# Mutating a minibinder against a Nocardiopsis anti-sigma factor

A tryptophan in a loop near the C-terminus is the most distinctive residue of this site on a Nocardiopsis anti-sigma regulatory factor, a serine/threonine protein kinase. The site also includes helices that mix hydrophobic and charged side chains. All structures and changes in binding described here come from computation, not from measurement.

Target sequence: MNQAIPRQSTPEGVTGRRTPTLQPPWRMRFEDSDRCGIVLGSDPRHVGIARDWAYRNARSPRRAAFPLVLAVSLLVTNAQQHSRSGDPGGTVRVTLHRKPHTYTLTVTDDGPRPDQPIRFPRPRKPTEPLEATGNGLLMLDELSVSWDWTGNAGESLTVRALIDRSGEQWAGAPSTKV

Starting minibinder, 73 residues: MRRRRRALLALGGGFSEIYAAASDLFSDEEAVKIVTRITDRFVRLGEITEEEKEELIELFKEFLKRMRAKEAQ

The predicted pose of the binder on its target:
Amino acid sequence: MNQAIPRQSTPEGVTGRRTPTLQPPWRMRFEDSDRCGIVLGSDPRHVGIARDWAYRNARSPRRAAFPLVLAVSLLVTNAQQHSRSGDPGGTVRVTLHRKPHTYTLTVTDDGPRPDQPIRFPRPRKPTEPLEATGNGLLMLDELSVSWDWTGNAGESLTVRALIDRSGEQWAGAPSTKV
Amino acid sequence: MRRRRRALLALGGGFSEIYAAASDLFSDEEAVKIVTRITDRFVRLGEITEEEKEELIELFKEFLKRMRAKEAQ
Repeated sequence: MNQAIPRQSTPEGVTGRRTPTLQPPWRMRFEDSDRCGIVLGSDPRHVGIARDWAYRNARSPRRAAFPLVLAVSLLVTNAQQHSRSGDPGGTVRVTLHRKPHTYTLTVTDDGPRPDQPIRFPRPRKPTEPLEATGNGLLMLDELSVSWDWTGNAGESLTVRALIDRSGEQWAGAPSTKV
Repeated sequence: MRRRRRALLALGGGFSEIYAAASDLFSDEEAVKIVTRITDRFVRLGEITEEEKEELIELFKEFLKRMRAKEAQ
């Protein structure tokens, strides 16, 4: 027997399935010119790549793009820190759909680590200390018009966020519209 | 579902990402205003208390000091 025979039901990270032939980061291809995506790896430096990618693909003035760029940064960091996306060979898939007044952002991780309790996005307990780093989902509710998530226990989690393209809801929102 | 505690947890976890996203676009004072506006909104929604808001803002200011100290080294 030269290979582990059982394969997991997901396409990633199982013995006996093909690994992706490209190392992240790499861009996803879409026929719709208003859709774009990038696949990132587990390297923390890929968060900066994701921010640059989001900024370039926002097609908005820099300050108006801030909520999108911050959302991407928070969600990619969250995926790397709290899922198999942060392990060797892990990936984070980011997609962006530009609409006239909004962005639809999705961020998909590789699922929870098998040696840890299954966790879904949840609030901090009142007894837990406030921290300067860590959980990046706190801001998403403020950065977005709405957000939700999909995923089954033990599988990839996809966070989807609808973000206003105007940036008018933010301190430092564009003050010079032309 | 209850959003009150999720909003607090998400805000406290995002300081380094706020800094990374804002540092080329906004001054430190503007970044503090961004955090203040977010936390003010969460107070108005009942997600956090005024005391928790002040805690988060002070934590963010201390974070900014540490980031600037690292950049000076």

Initially, the binder's first helix lies against target R51, F66 and L70, while its second covers W170 and reaches L138 and E142. Each step mutates the parent sequence, meaning the best design so far.

## Step 1: A to Y at position 20

Mutating A to Y at position 20 leaves the ranking about the same, and the parent sequence stays. Both side chains rest on target R51 from the first helix. The binder shifts and its R37 gains a hydrogen bond to target Q169, without apparent benefit.

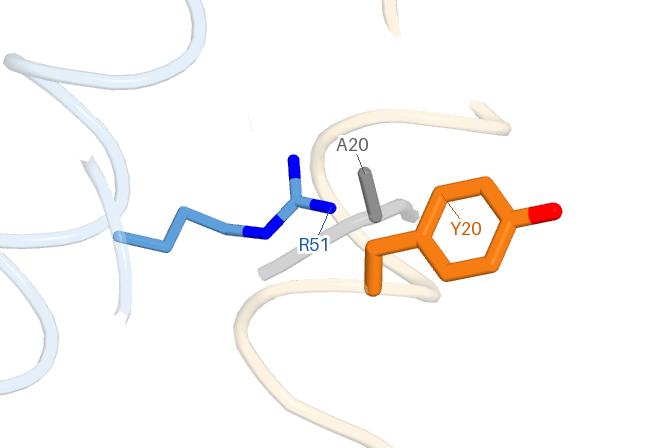
A to Y at position 20 beside target R51, with the old side chain gray, the new one orange and the target blue. Dashes in these pictures mark polar contacts in a single prediction; only those that persist from model to model count as bonds in the text.

## Step 2: G to N at position 14, I to Y at 18, L to D at 25

Together, these three first-helix mutations rank worse and are dropped. In the parent sequence, G14 has no stable contact, I18 touches target L70, and L25 lies against target R62. The variant cannot be placed reliably, so the loss of hydrophobic fit is only a possible cause.

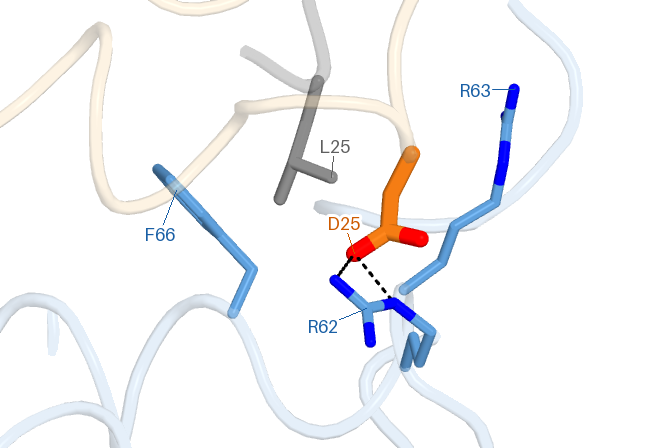
L to D at position 25, with target R62, R63 and F66.

## Step 3: F to Y at position 63

The predicted effect of F to Y at position 63 is neutral, and the mutation is not kept. Although the pose moves, neither ring at this third-helix position makes lasting contact with the target.

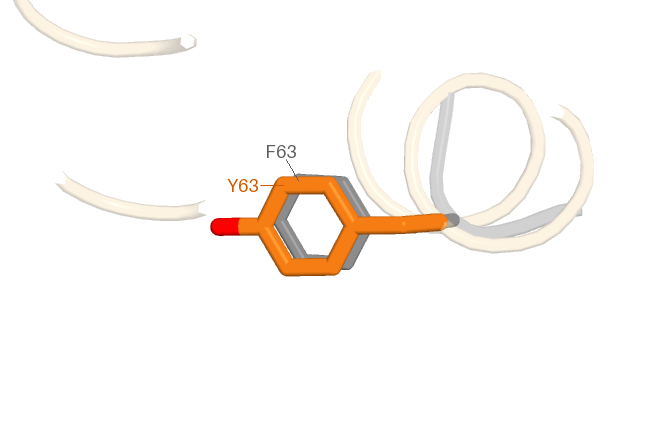
F to Y at position 63, with the old binder overlaid on the new pose and no target residue nearby.

## Step 4: L to F at position 25

With L to F at position 25, the design is predicted to bind worse, so leucine stays. Binder L25 meets target R62 and shares a backbone hydrogen bond with R63. No dependable pose emerges for the variant, but since phenylalanine is also hydrophobic, size or shape may matter here.

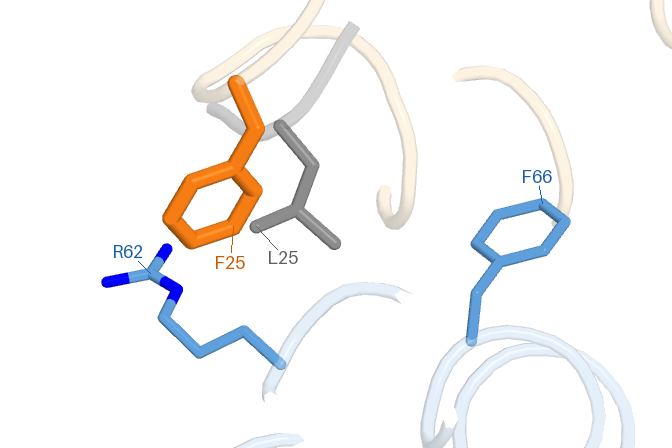
L to F at position 25, overlaid on the earlier pose beside target R62 and F66.

## Step 5: R to F at position 6

Changing R to F at position 6 makes little predicted difference and is set aside. Neither residue engages the target from this loop. Binder R37 gains contact with target Q169, again without improving the ranking.

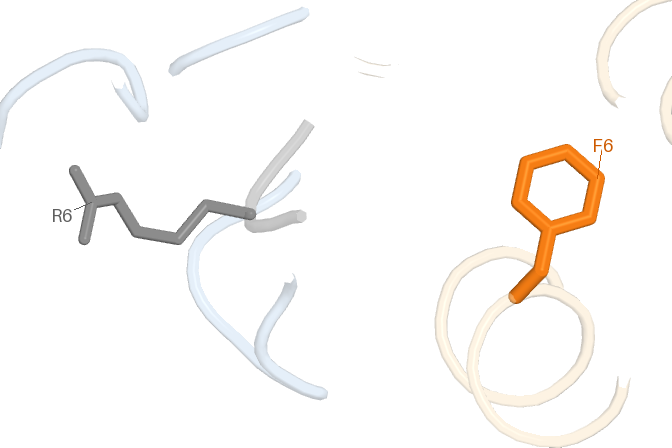
R to F at position 6, with the old binder overlaid on the new pose and no target residue in range.

## Step 6: E to Q at position 30, I to R at 38, E to Y at 52

This combination ranks far worse and is discarded. In the parent sequence's second helix, E30 forms a salt bridge with target R63 and I38 sits against W170, while third-helix E52 has no regular partner. The variant's placement is uncertain. Removing a charge pair and bringing a charge into hydrophobic packing could both be costly, but their effects cannot be separated.

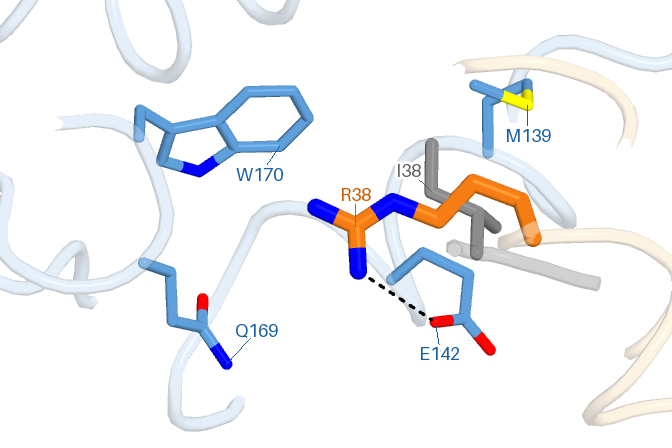
I to R at position 38, with target M139, E142, Q169 and W170.

## Step 7: R to N at position 6, L to A at 11, E to S at 17

The three mutations rank level with the parent sequence, which is retained. Position 6 stays free, and loop position 11 trades a faint contact with target M139 for one with N135. In a shifted pose, binder S17 keeps the hydrogen bond to target S73 and the contact with L74, but loses glutamate's bond to T77 and salt bridge with R51. That bridge may be dispensable, unless the other mutations compensate.

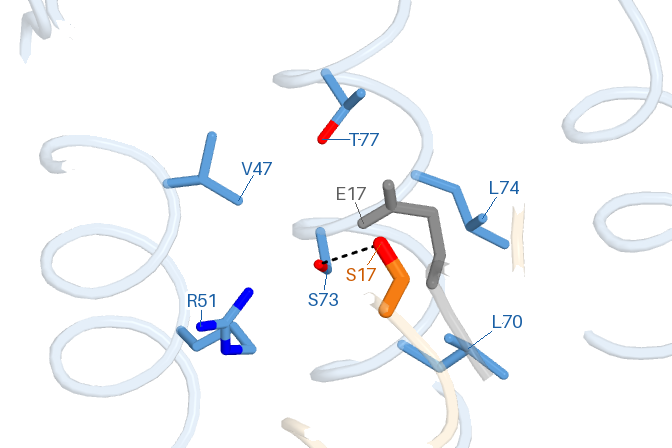
E to S at position 17, with target R51, S73, L74 and T77.

## Step 8: E to N at position 17, E to Y at 47, L to I at 59

This variant is predicted to bind better and becomes the parent sequence. The pose shifts, and binder N17 gives up the salt bridge with target R51 while still hydrogen bonding to S73 and T77, whose hydroxyls suit an amide. In a binder loop where E47 had no stable partner, Y47 lies against target R124, P126 and L138 and hydrogen bonds to the R124 backbone. Third-helix position 59 remains off the interface. The tyrosine is a plausible contributor, though this step does not isolate it.

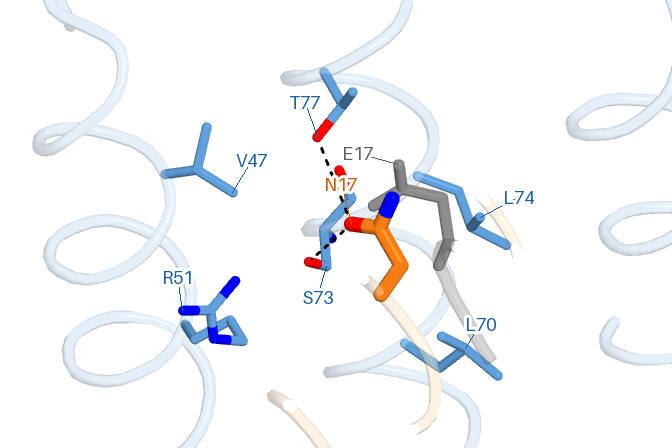
E to N at position 17, with target R51, S73, L74 and T77.

## Step 9: L to A at position 11

On its own, L to A at position 11 has no clear predicted effect and is not adopted. Leucine has no persistent contact in this parent sequence, and alanine only grazes target L130, N135 and M139.

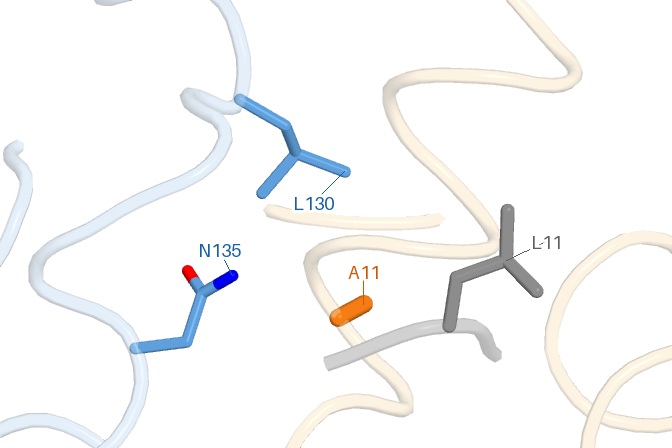
L to A at position 11 near target L130 and N135, with the old binder overlaid on the new pose.

## Step 10: I to L at position 18, A to D at 21

The predicted effect of this pair is negative, and neither mutation is kept. Binder L18 retains target L70 but exchanges M139 for L74. Binder A21 sits against target F66 and L70, with a backbone hydrogen bond to Y55, whereas D21 forms a salt bridge with R51 instead. The binder moves, and its N17 loses target S73 and L74. A charge probably fits that hydrophobic patch poorly, although the leucine may share responsibility.

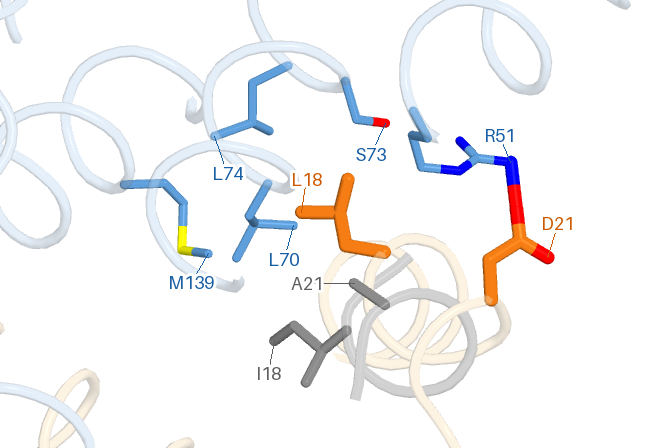
A to D at position 21 and I to L at 18 near target R51, L70, L74 and M139, with the old binder overlaid on the new pose.

## Step 11: Y to D at position 47

Mutating Y to D at position 47 ranks worse, so tyrosine remains. The pose changes, and the position loses its contacts with target R124, P126 and L138. Neither acidic residue seen here engages that patch, which suggests that it favors a broad ring over a negative charge, despite its arginine.

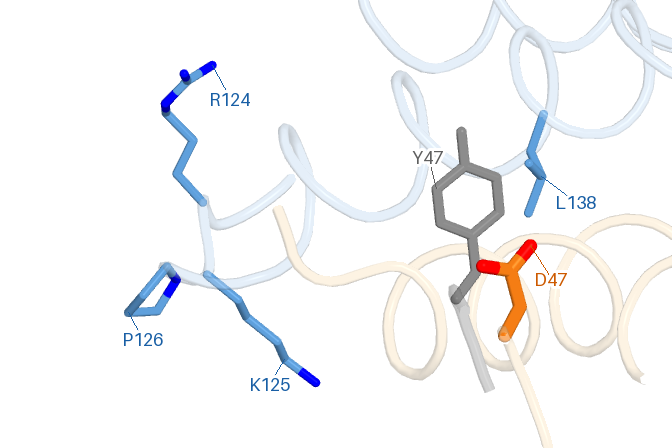
Y to D at position 47, with target R124, K125, P126 and L138.

## Step 12: L to V at position 8

Predicted binding is essentially unchanged by L to V at position 8, and the parent sequence stands. The shorter loop residue loses a marginal contact with target L130, while binder A22 picks up target F66.

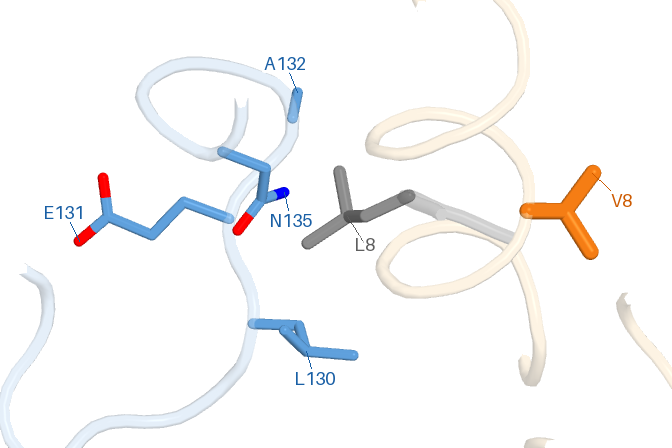
L to V at position 8, with target L130, E131, A132 and N135.

## Step 13: L to A at position 11, L to D at 56

The pair ranks better, and both mutations are carried forward. Unlike the leucine it replaces, binder A11 brushes target E131, A132 and N135, and binder L9 gains target M139. Third-helix position 56 has no stable target contact before or after. Because the alanine alone is neutral in step 9, the gain seems to require D56, by itself or in combination, for reasons the contacts leave unclear.

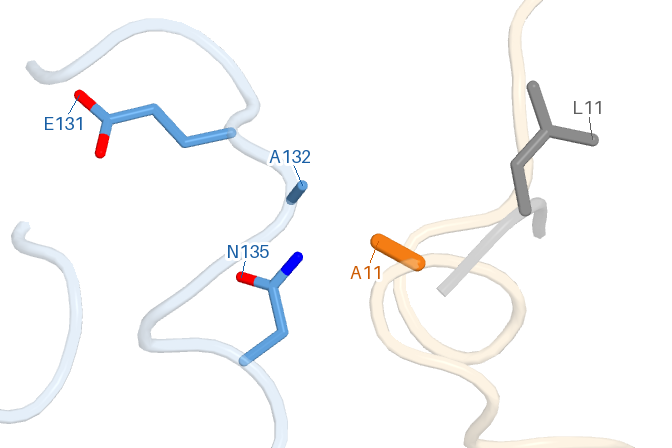
L to A at position 11 near target E131, A132 and N135, with the old binder overlaid on the new pose.

## Step 14: D to N at position 40

The predicted effect of D to N at position 40 is positive, and the mutation joins the parent sequence. Neither second-helix residue holds a target contact. Target L130 passes from binder L8 to A11, but this does not readily explain the gain.

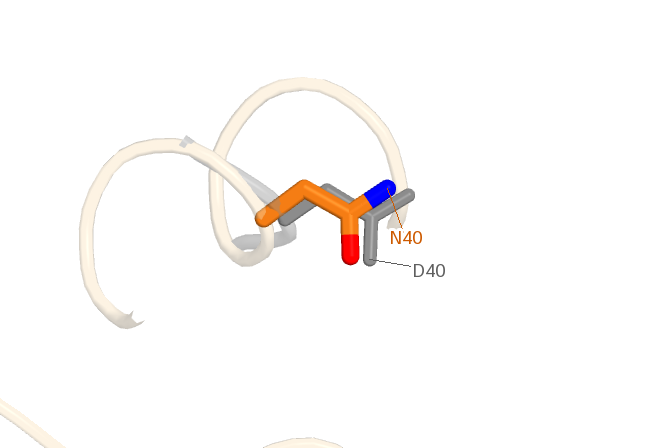
D to N at position 40, with no target residue close enough to show.

## Step 15: L to D at position 45

With L to D at position 45, the design is predicted to bind better, and the mutation is kept. The second-helix leucine only skims target P126 and L138, while aspartate lies near target D141, a normally repulsive pairing. Elsewhere, binder L8 gains target L138, binder R41 hydrogen bonds to the D141 backbone, and binder A11 loses target L130. The benefit may therefore be indirect.

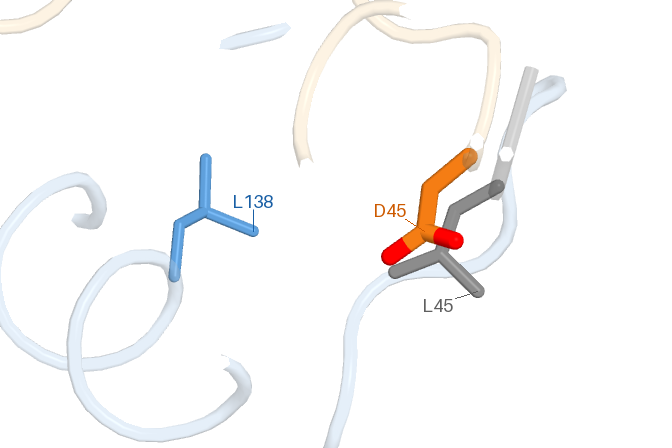
L to D at position 45, with target L138.

## The resulting design and what the target favors

The best design comes from step 15 and ranks far better than the start, with a confidently predicted interface. It carries the new residues A11, N17, N40, D45, Y47, D56 and I59.

Final sequence: MRRRRRALLAAGGGFSNIYAAASDLFSDEEAVKIVTRITNRFVRDGYITEEEKEEDIEIFKEFLKRMRAKEAQ

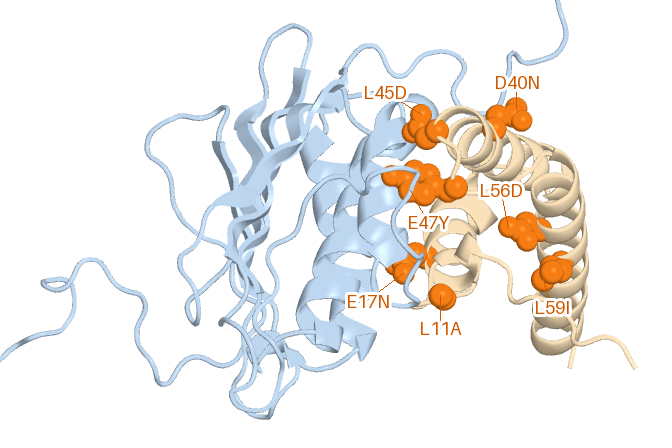
The final complex, with the target pale blue, the binder pale orange and side chains that differ from the start as orange spheres.

The predictions favor a hydrophobic center. Binder I18, A21 and L25 cover target L70, F66 and Y55, binder F26 adds contact with F66, and binder I34 and I38 meet target W170. Around this center, binder E30 pairs with target R63, and binder R37, R41 and R44 with target E142. Most of these roles are inferred from modelled contacts rather than single mutations.

The clearest preferences are for leucine over phenylalanine at position 25 and for tyrosine over aspartate at 47, facing target P126 and L138. Position 17 appears to suit a polar side chain that reaches target S73 and T77, and it need not be charged.

The predictions disfavor variants that put a charge at binder position 21, 25 or 38, although each is tested only alongside other mutations. Larger or different rings at 6, 20 and 63 bring no advantage, while polar replacements at 40 and 45 improve predicted binding without forming favorable target contacts of their own.